# Minibinder variants against a bacterial NYN domain-containing protein

Target sequence: MALKHLPRIKKRYPHAEASGLVHTFPSFQANRFNVLTYWLLSLSGQHMTTASIFVDVQNIYYTTRQTYRRGFDYNAFWAEVSSKYDIKNAYAYAIDRGDEKQKQFQNILRAIGFDVKLKPYIQRADGSSKGDWDVGITIDVMEHAEESDVVILVTGDGDFSILADKIKGKYRCLVEVYGVEKLTATSLINTADVYYPIEDSRLI

Starting binder sequence: RSENYTREELRAGFEELARQMGEALGEENGGLTDEEIRELAARIADAVLDRDLTPRAAATLARSVFEEIYERARAQ

Backbone model:
């Protein structure tokens, strides 16, 4: 879709809220064309559309730090999504190393509204580490996608393009992706119905 | 899916939606030309038909598309 690289949203719609679109447009007397337009306008209301959010915390942490030396602004993200959608589920998937900064961050996510899911950090004998959430996120998305009109994936990992394509077909949901542009796989951008680069107002 | 609209009917409806959203911003169609609106509306109509989207999903897609495009156009 031509919407793969979109800038900031919040400044452009003058707080007339998405639900206000119905109230800003004139009513139409029904004919087939006018009825379609009326249905589209009335169904674009913010409170009728549900969303479920799935955040790969590690992917977003490293990609934002690598590109911008800044962090993802979870508060701004939540405000943006909640202004458009009724958030049905919001999961943040993180690796727990047990340090105090991570615990404070996890509590901030919970205070915003996320259900924080944790895996322990495991370093193997060969020096490698284990802490990948890909399977867990995929399972949870498959379990919850039917419940929502929109599935929001917050990751740049191209492995999720297969998941996105599957749920679009199986559940007829829309898929939105948030990711750092330079570090978001082209396959994931191409599969998403809407892609939002993490930049500017989406960074701390 | 419960709606039996043609591609042209969908395109015209999305064009009208885009025009009204641009007018609500109080400026020149949010910075889009008529041709740009027509092209985007056609692509949305194609997506609706190809995926057999429900009216709610179609409206959500159209709103998200035009909101992002208007923001992009005005930020330039």

The 76-residue binder started with helix 1 against a largely nonpolar patch of the target that included Phe33, Thr37, Leu40 and Leu41. Helix 3 lay across target Tyr85, Leu174 and Tyr196, and helix 2 reached target Lys168 and Asp193. All structures and effects on binding described here came from calculation, not experiment. Each variant made one swap in the baseline, meaning the best binder up to that point.

Variant 1. Thr60→Phe replaced a helix 3 residue that hydrogen-bonded to target Thr49 and rested against Tyr85 and Leu174. Predicted affinity decreased sharply. The binder could no longer be placed reliably on the target, probably because a phenyl ring was too large for the space threonine had filled.

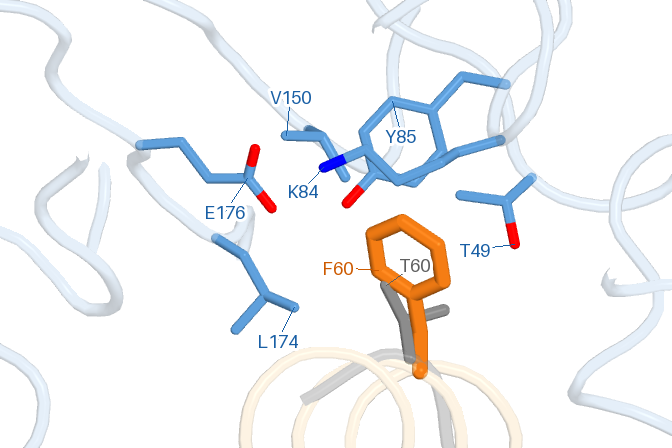
Thr60→Phe overlaid on the earlier pose, with the old side chain in gray, the new one in orange, and target residues including Thr49, Tyr85 and Leu174 in blue. Only one of the repeated predictions is pictured each time, with dashes for its possible hydrogen bonds; the text counts only contacts that most of the models share.

Variant 2. Gln20→Glu put a charge on a helix 1 residue that touched target Phe25. The modelled interaction was about as strong as before, and the baseline stayed. Glu20 found no lasting partner, and the binder shifted, with gains and losses elsewhere that may have cancelled out.

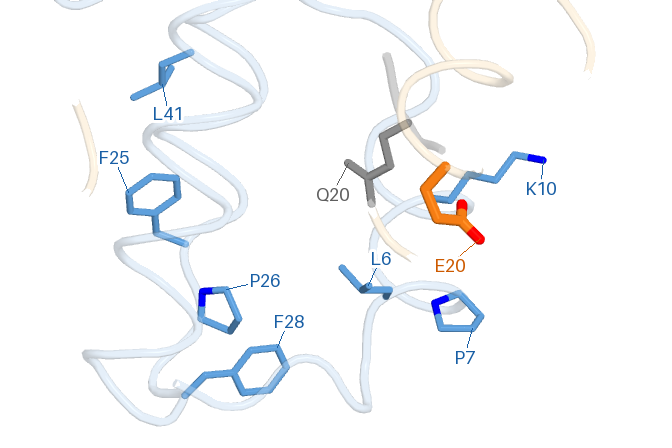
Gln20→Glu near target Lys10, Phe25 and Leu41.

Variant 3. Met21→Asp changed a helix 1 residue with no consistent target contact. The calculation disfavored the swap and gave no dependable binding arrangement. Aspartate is a poor helix former, so it may have unsettled the binder's own fold.

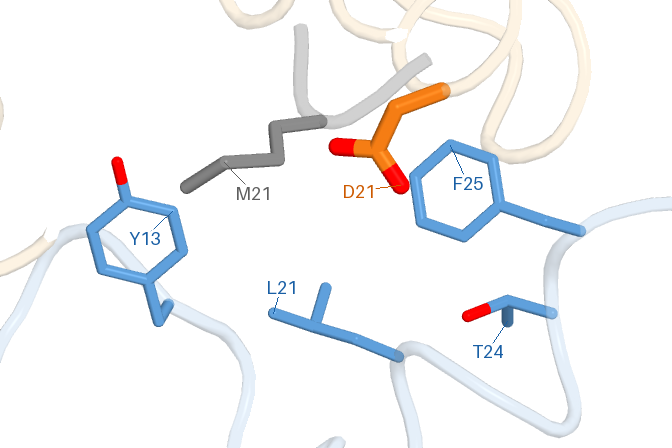
Met21→Asp overlaid on the earlier pose, near target Tyr13, Leu21 and Phe25.

Variant 4. Arg1→Met altered the binder's N-terminal residue, which had no regular partner on the target. Predicted affinity increased, and this variant became the baseline. Met1 lay against target Leu40, a nonpolar surface likely to suit it better than arginine. As the binder moved, its Asp52 also gained a backbone hydrogen bond to target Arg172.

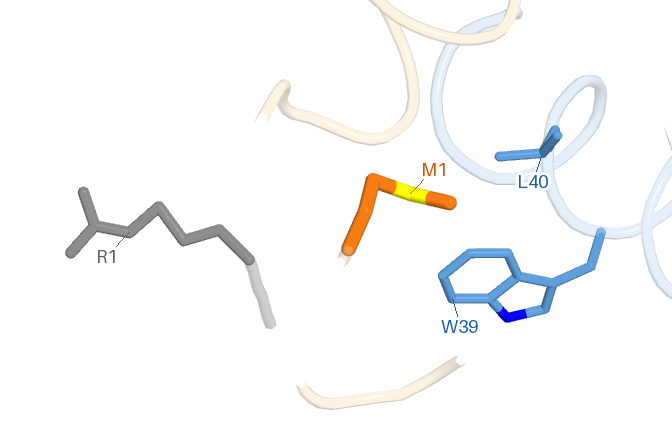
Arg1→Met beside target Trp39 and Leu40, with the old binder overlaid on the new pose.

Variant 5. Ala59→Val enlarged a helix 3 residue that grazed target Leu40 and Ser44. Predicted binding was essentially unchanged, so alanine stayed. Valine only brushed Leu40, and its extra bulk apparently added little useful packing.

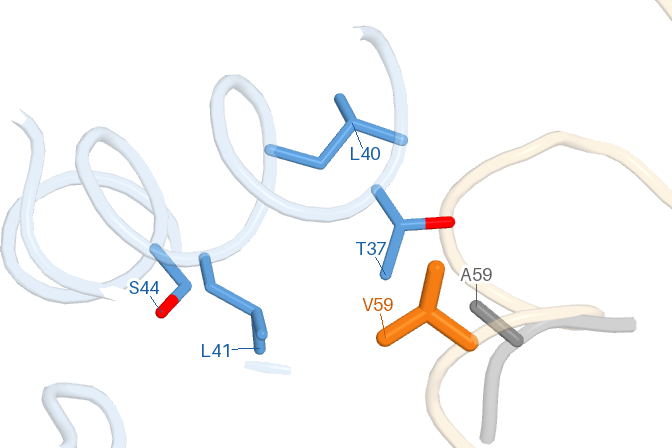
Ala59→Val near target Leu40 and Ser44.

Variant 6. Ile69→Ala trimmed a helix 3 residue that made no sustained contact with the target. The modelled interaction got much stronger, and the swap was carried forward. Ala69 had no partner either, but binder Glu9 now met target Arg32, and binder Glu68 met target Val194. The smaller side chain may have let the binder settle differently, though the contacts did not clearly explain so large a gain.

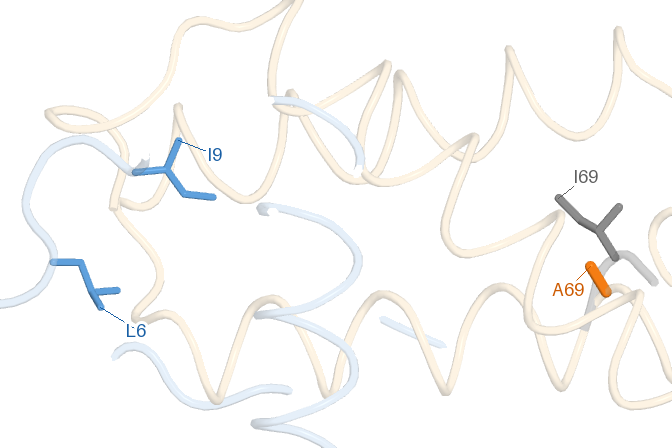
Ile69→Ala with target Leu6 and Ile9.

Variant 7. Gln20→Glu was tried on the updated baseline, where glutamine lightly touched target Thr37 and Leu41. Predicted affinity held level, and the swap was not kept. Glu20 contacted target Ile9 and formed a salt bridge with Arg12, but binder Met1 and Pro55 left target Trp39. The new ion pair seemed to be part of an even trade.

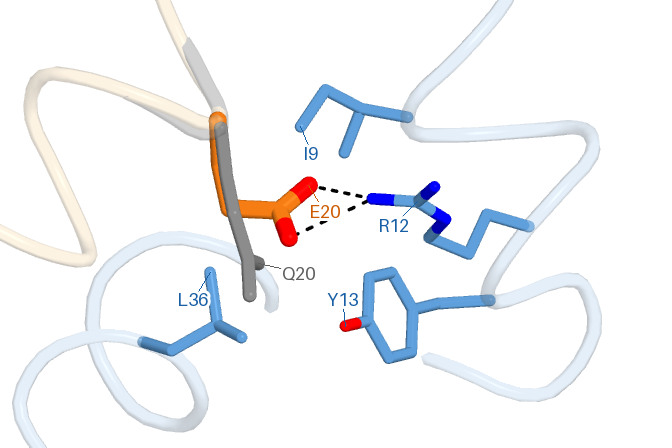
Gln20→Glu near target Ile9 and Arg12, with the old binder overlaid on the new pose.

Variant 8. Glu71→Arg reversed the charge of a helix 3 residue that formed a salt bridge with target Arg202. The swap was predicted to improve binding and joined the baseline. Arg71 paired with target Glu199 and Asp200 while lying against Arg202, and binder Glu68 took over the bridge to Arg202. Engaging the loop's acidic residues probably outweighed the repulsion between the arginines.

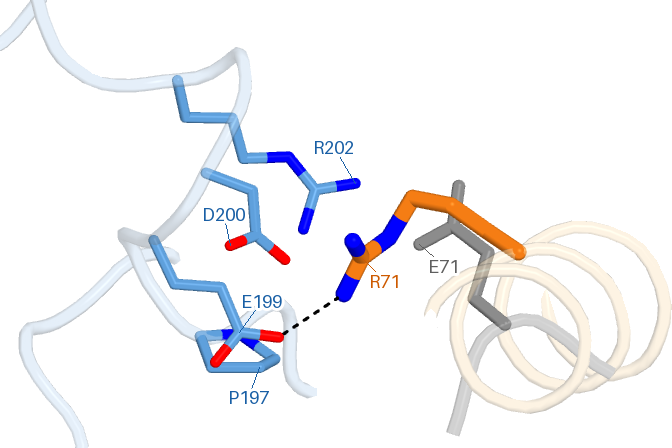
Glu71→Arg beside target Glu199, Asp200 and Arg202.

Variant 9. Arg56→Glu reversed a helix 3 charge that was by then only in marginal contact with target Leu43, Met48, Thr49 and Asp149. The calculation showed no real preference, and arginine remained. Glu56 merely skimmed Leu43, suggesting that this position contributed little in the baseline pose.

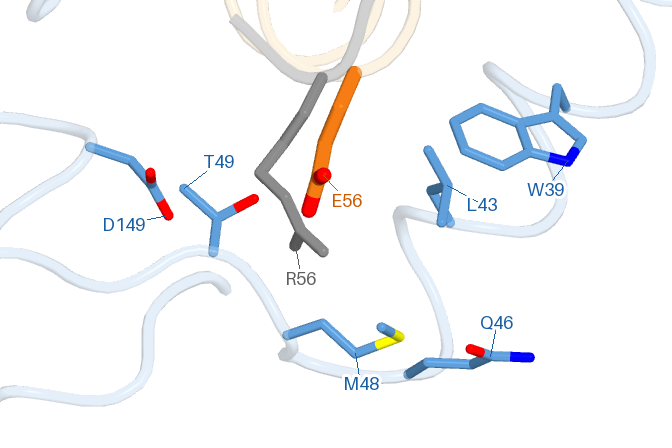
Arg56→Glu near target Leu43, Met48 and Asp149.

Variant 10. Arg72→Asp replaced a helix 3 residue that hydrogen-bonded to the backbone of target Tyr195 and leaned on Pro197. The modelled interaction became far weaker. Asp72 touched target Lys4 instead, and binder Arg71 lost its bridges to target Glu199 and Asp200. Aspartate lacks arginine's reach and hydrogen-bond donors, and their loss probably loosened this whole end of the helix.

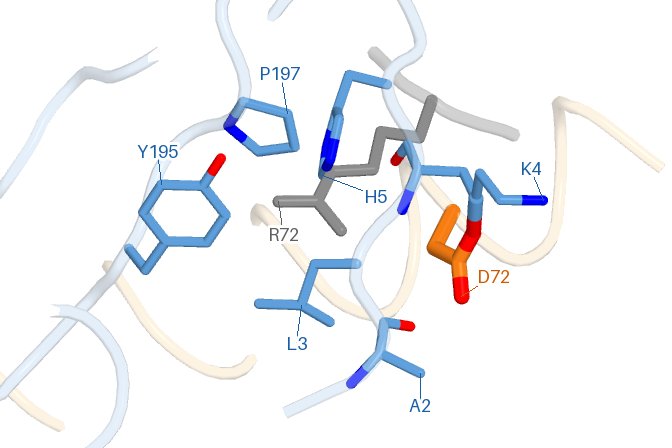
Arg72→Asp with target Lys4, Tyr195 and Pro197.

Variant 11. Leu25→Phe placed an aromatic ring at a helix 1 position with no persistent target contact. Predicted affinity hardly moved, leaving the baseline as it was. Binder Ala59 came against target Leu40, but Phe25 itself engaged nothing on the target, which may be why its size mattered little.

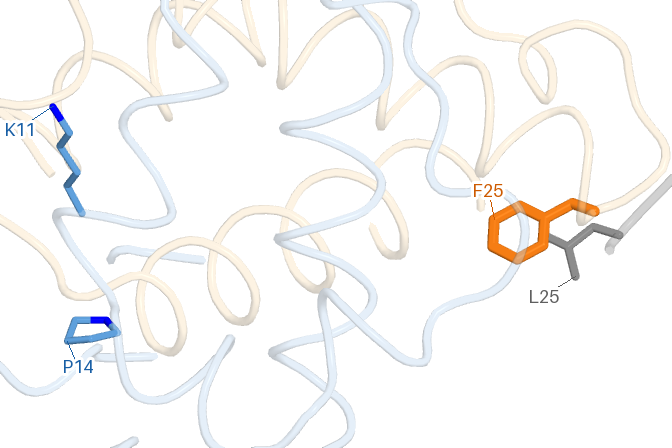
Leu25→Phe with target Lys11 and Pro14.

Variant 12. Glu16→Gln removed the charge from a helix 1 residue resting on target Thr37. The swap was neutral in the calculation and was not retained. Gln16 kept that contact and added hydrogen bonds to target Asn34 and Thr37. Such bonds may only have replaced equally good ones to water.

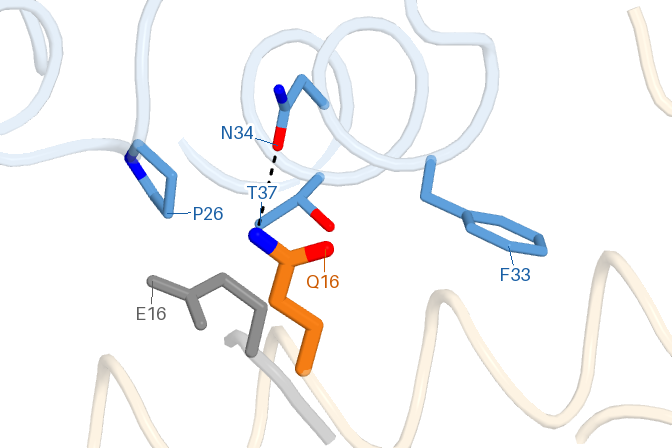
Glu16→Gln beside target Asn34 and Thr37.

Variant 13. Glu68→Arg changed a helix 3 residue that lay on target Tyr196, bridged to Arg202 and sat near the like-charged Glu80. This was predicted to impair binding. Arg68 contacted target Val194 and Tyr196 and hydrogen-bonded to the Tyr195 backbone, but the Arg202 bridge was gone, as were the salt bridges of binder Arg71. The added positive charge likely disrupted the network shared by these two binder positions.

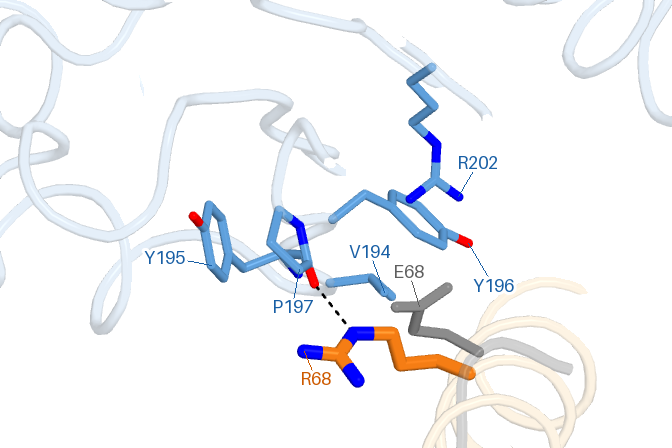
Glu68→Arg near target Val194, Tyr195, Tyr196 and Arg202.

Variant 14. Arg71→Ala cut back the side chain that paired with target Glu199 and Asp200 and touched Arg202. Predicted affinity decreased. Ala71 made no lasting contact, supporting the idea that arginine's benefit came from reaching the acidic loop residues.

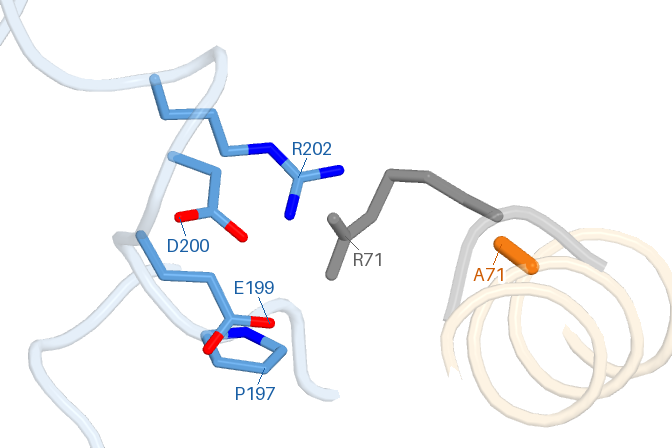
Arg71→Ala with target Glu199, Asp200 and Arg202.

Variant 15. Leu25→Gln introduced a polar group where leucine had no regular target partner. Modelled binding stayed much the same, and leucine was kept. Glutamine had no partner either, although binder Leu10 and Arg51 picked up contacts with target Leu36 and Lys168, respectively. Together with the phenylalanine result, this suggested a tolerant position outside the interface.

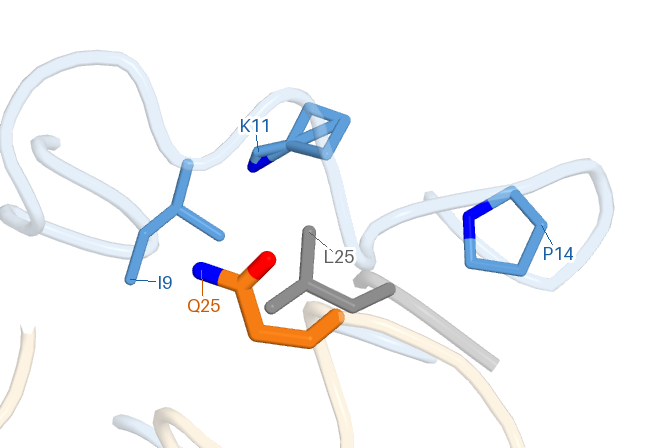
Leu25→Gln with target Ile9, Lys11 and Pro14.

Variant 16. Arg51→Gly removed a helix 2 side chain that bridged to target Asp193, hydrogen-bonded to the Cys173 backbone and lay along Lys168 despite their like charges. The calculation strongly disfavored it. Gly51 kept none of these interactions, and new contacts near the binder's N-terminus evidently did not compensate. Glycine's flexibility may also have destabilized the helix.

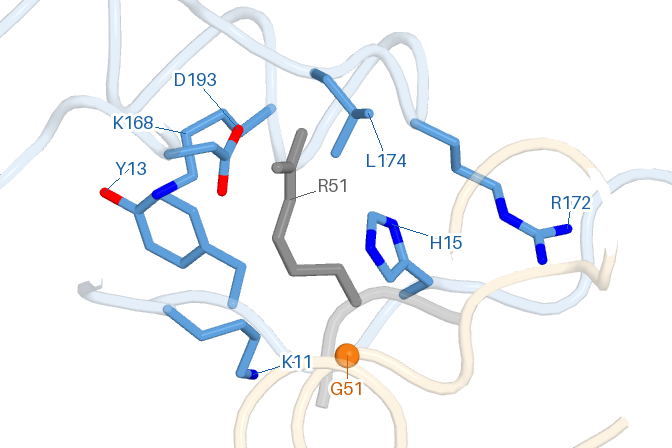
Arg51→Gly near target Lys168, Arg172 and Asp193.

Variant 17. Phe14→Tyr added a hydroxyl to a helix 1 ring that sat against target Leu40. There was no appreciable change in predicted affinity, and the baseline stood. Tyr14 no longer held that contact, so it was probably a minor part of the interface.

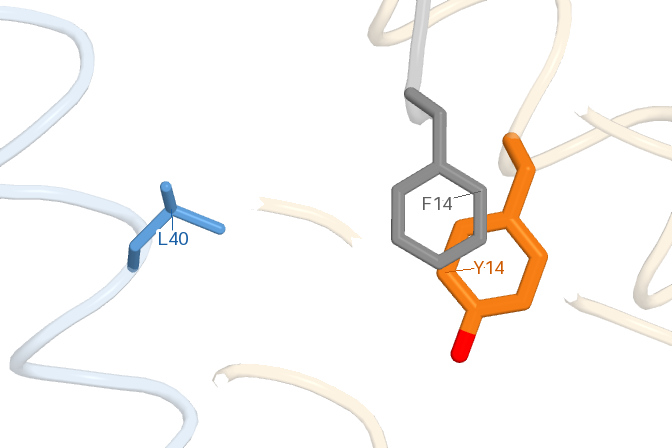
Phe14→Tyr with target Leu40.

Variant 18. Gly26→Ala added a methyl group in the loop after helix 1, at a residue with no stable target contact. The modelled interaction got weaker. Ala26 also lacked a partner, so contacts offered no explanation. The loop may have needed a backbone conformation that glycine adopts more easily.

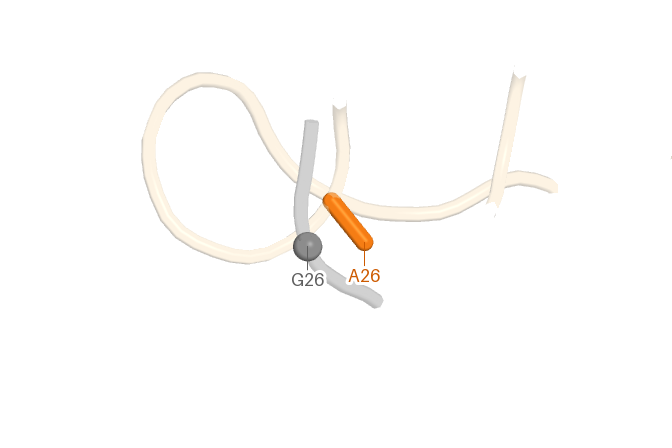
Gly26→Ala with the old binder overlaid on the new pose and no target residue close enough to show.

The best design was variant 8, which combined Arg1→Met, Ile69→Ala and Glu71→Arg. Its predicted binding was far stronger than that of the starting binder, and its interface was modelled with confidence.

Final binder sequence: MSENYTREELRAGFEELARQMGEALGEENGGLTDEEIRELAARIADAVLDRDLTPRAAATLARSVFEEAYRRARAQ

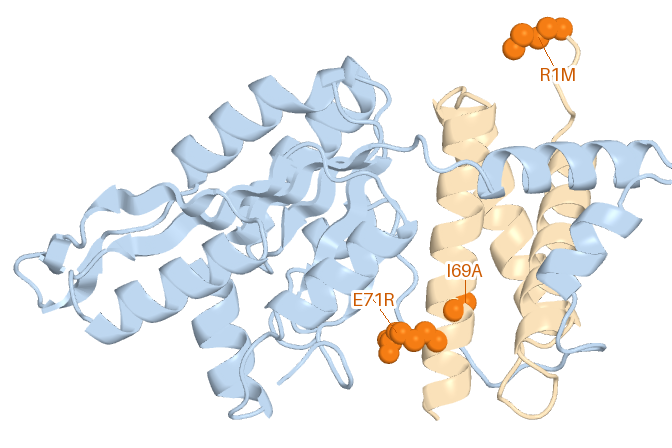
The final complex, with the target in pale blue, the binder in pale orange, and binder Met1, Ala69 and Arg71 as orange spheres.

Overall, the predictions favored a binder held by long, charged side chains around a closely fitted center. Binder Arg51 served target Asp193 and the Cys173 backbone, binder Arg72 served the target's Tyr195 backbone, and binder Arg71 served target Glu199 and Asp200. An acidic residue at binder position 68 complemented target Arg202. In the center, binder Thr60, Leu61 and Ser64 covered target Tyr85 and Leu174. Of these, only position 60 was varied, and small threonine was preferred to phenylalanine. Helix 1 added packing against target Thr37, Leu40 and Leu41.

Away from the main contacts, the calculations favored methionine at binder positions 1 and 21, glycine at 26 and especially alanine at 69. They were indifferent to the swaps tried at 14, 16, 20, 25, 56 and 59, even when new polar contacts appeared. The changes they argued against were a bulky ring at 60, loss of arginine at 51, 71 or 72, a positive charge at 68, aspartate at 21 and alanine in place of the loop glycine at 26.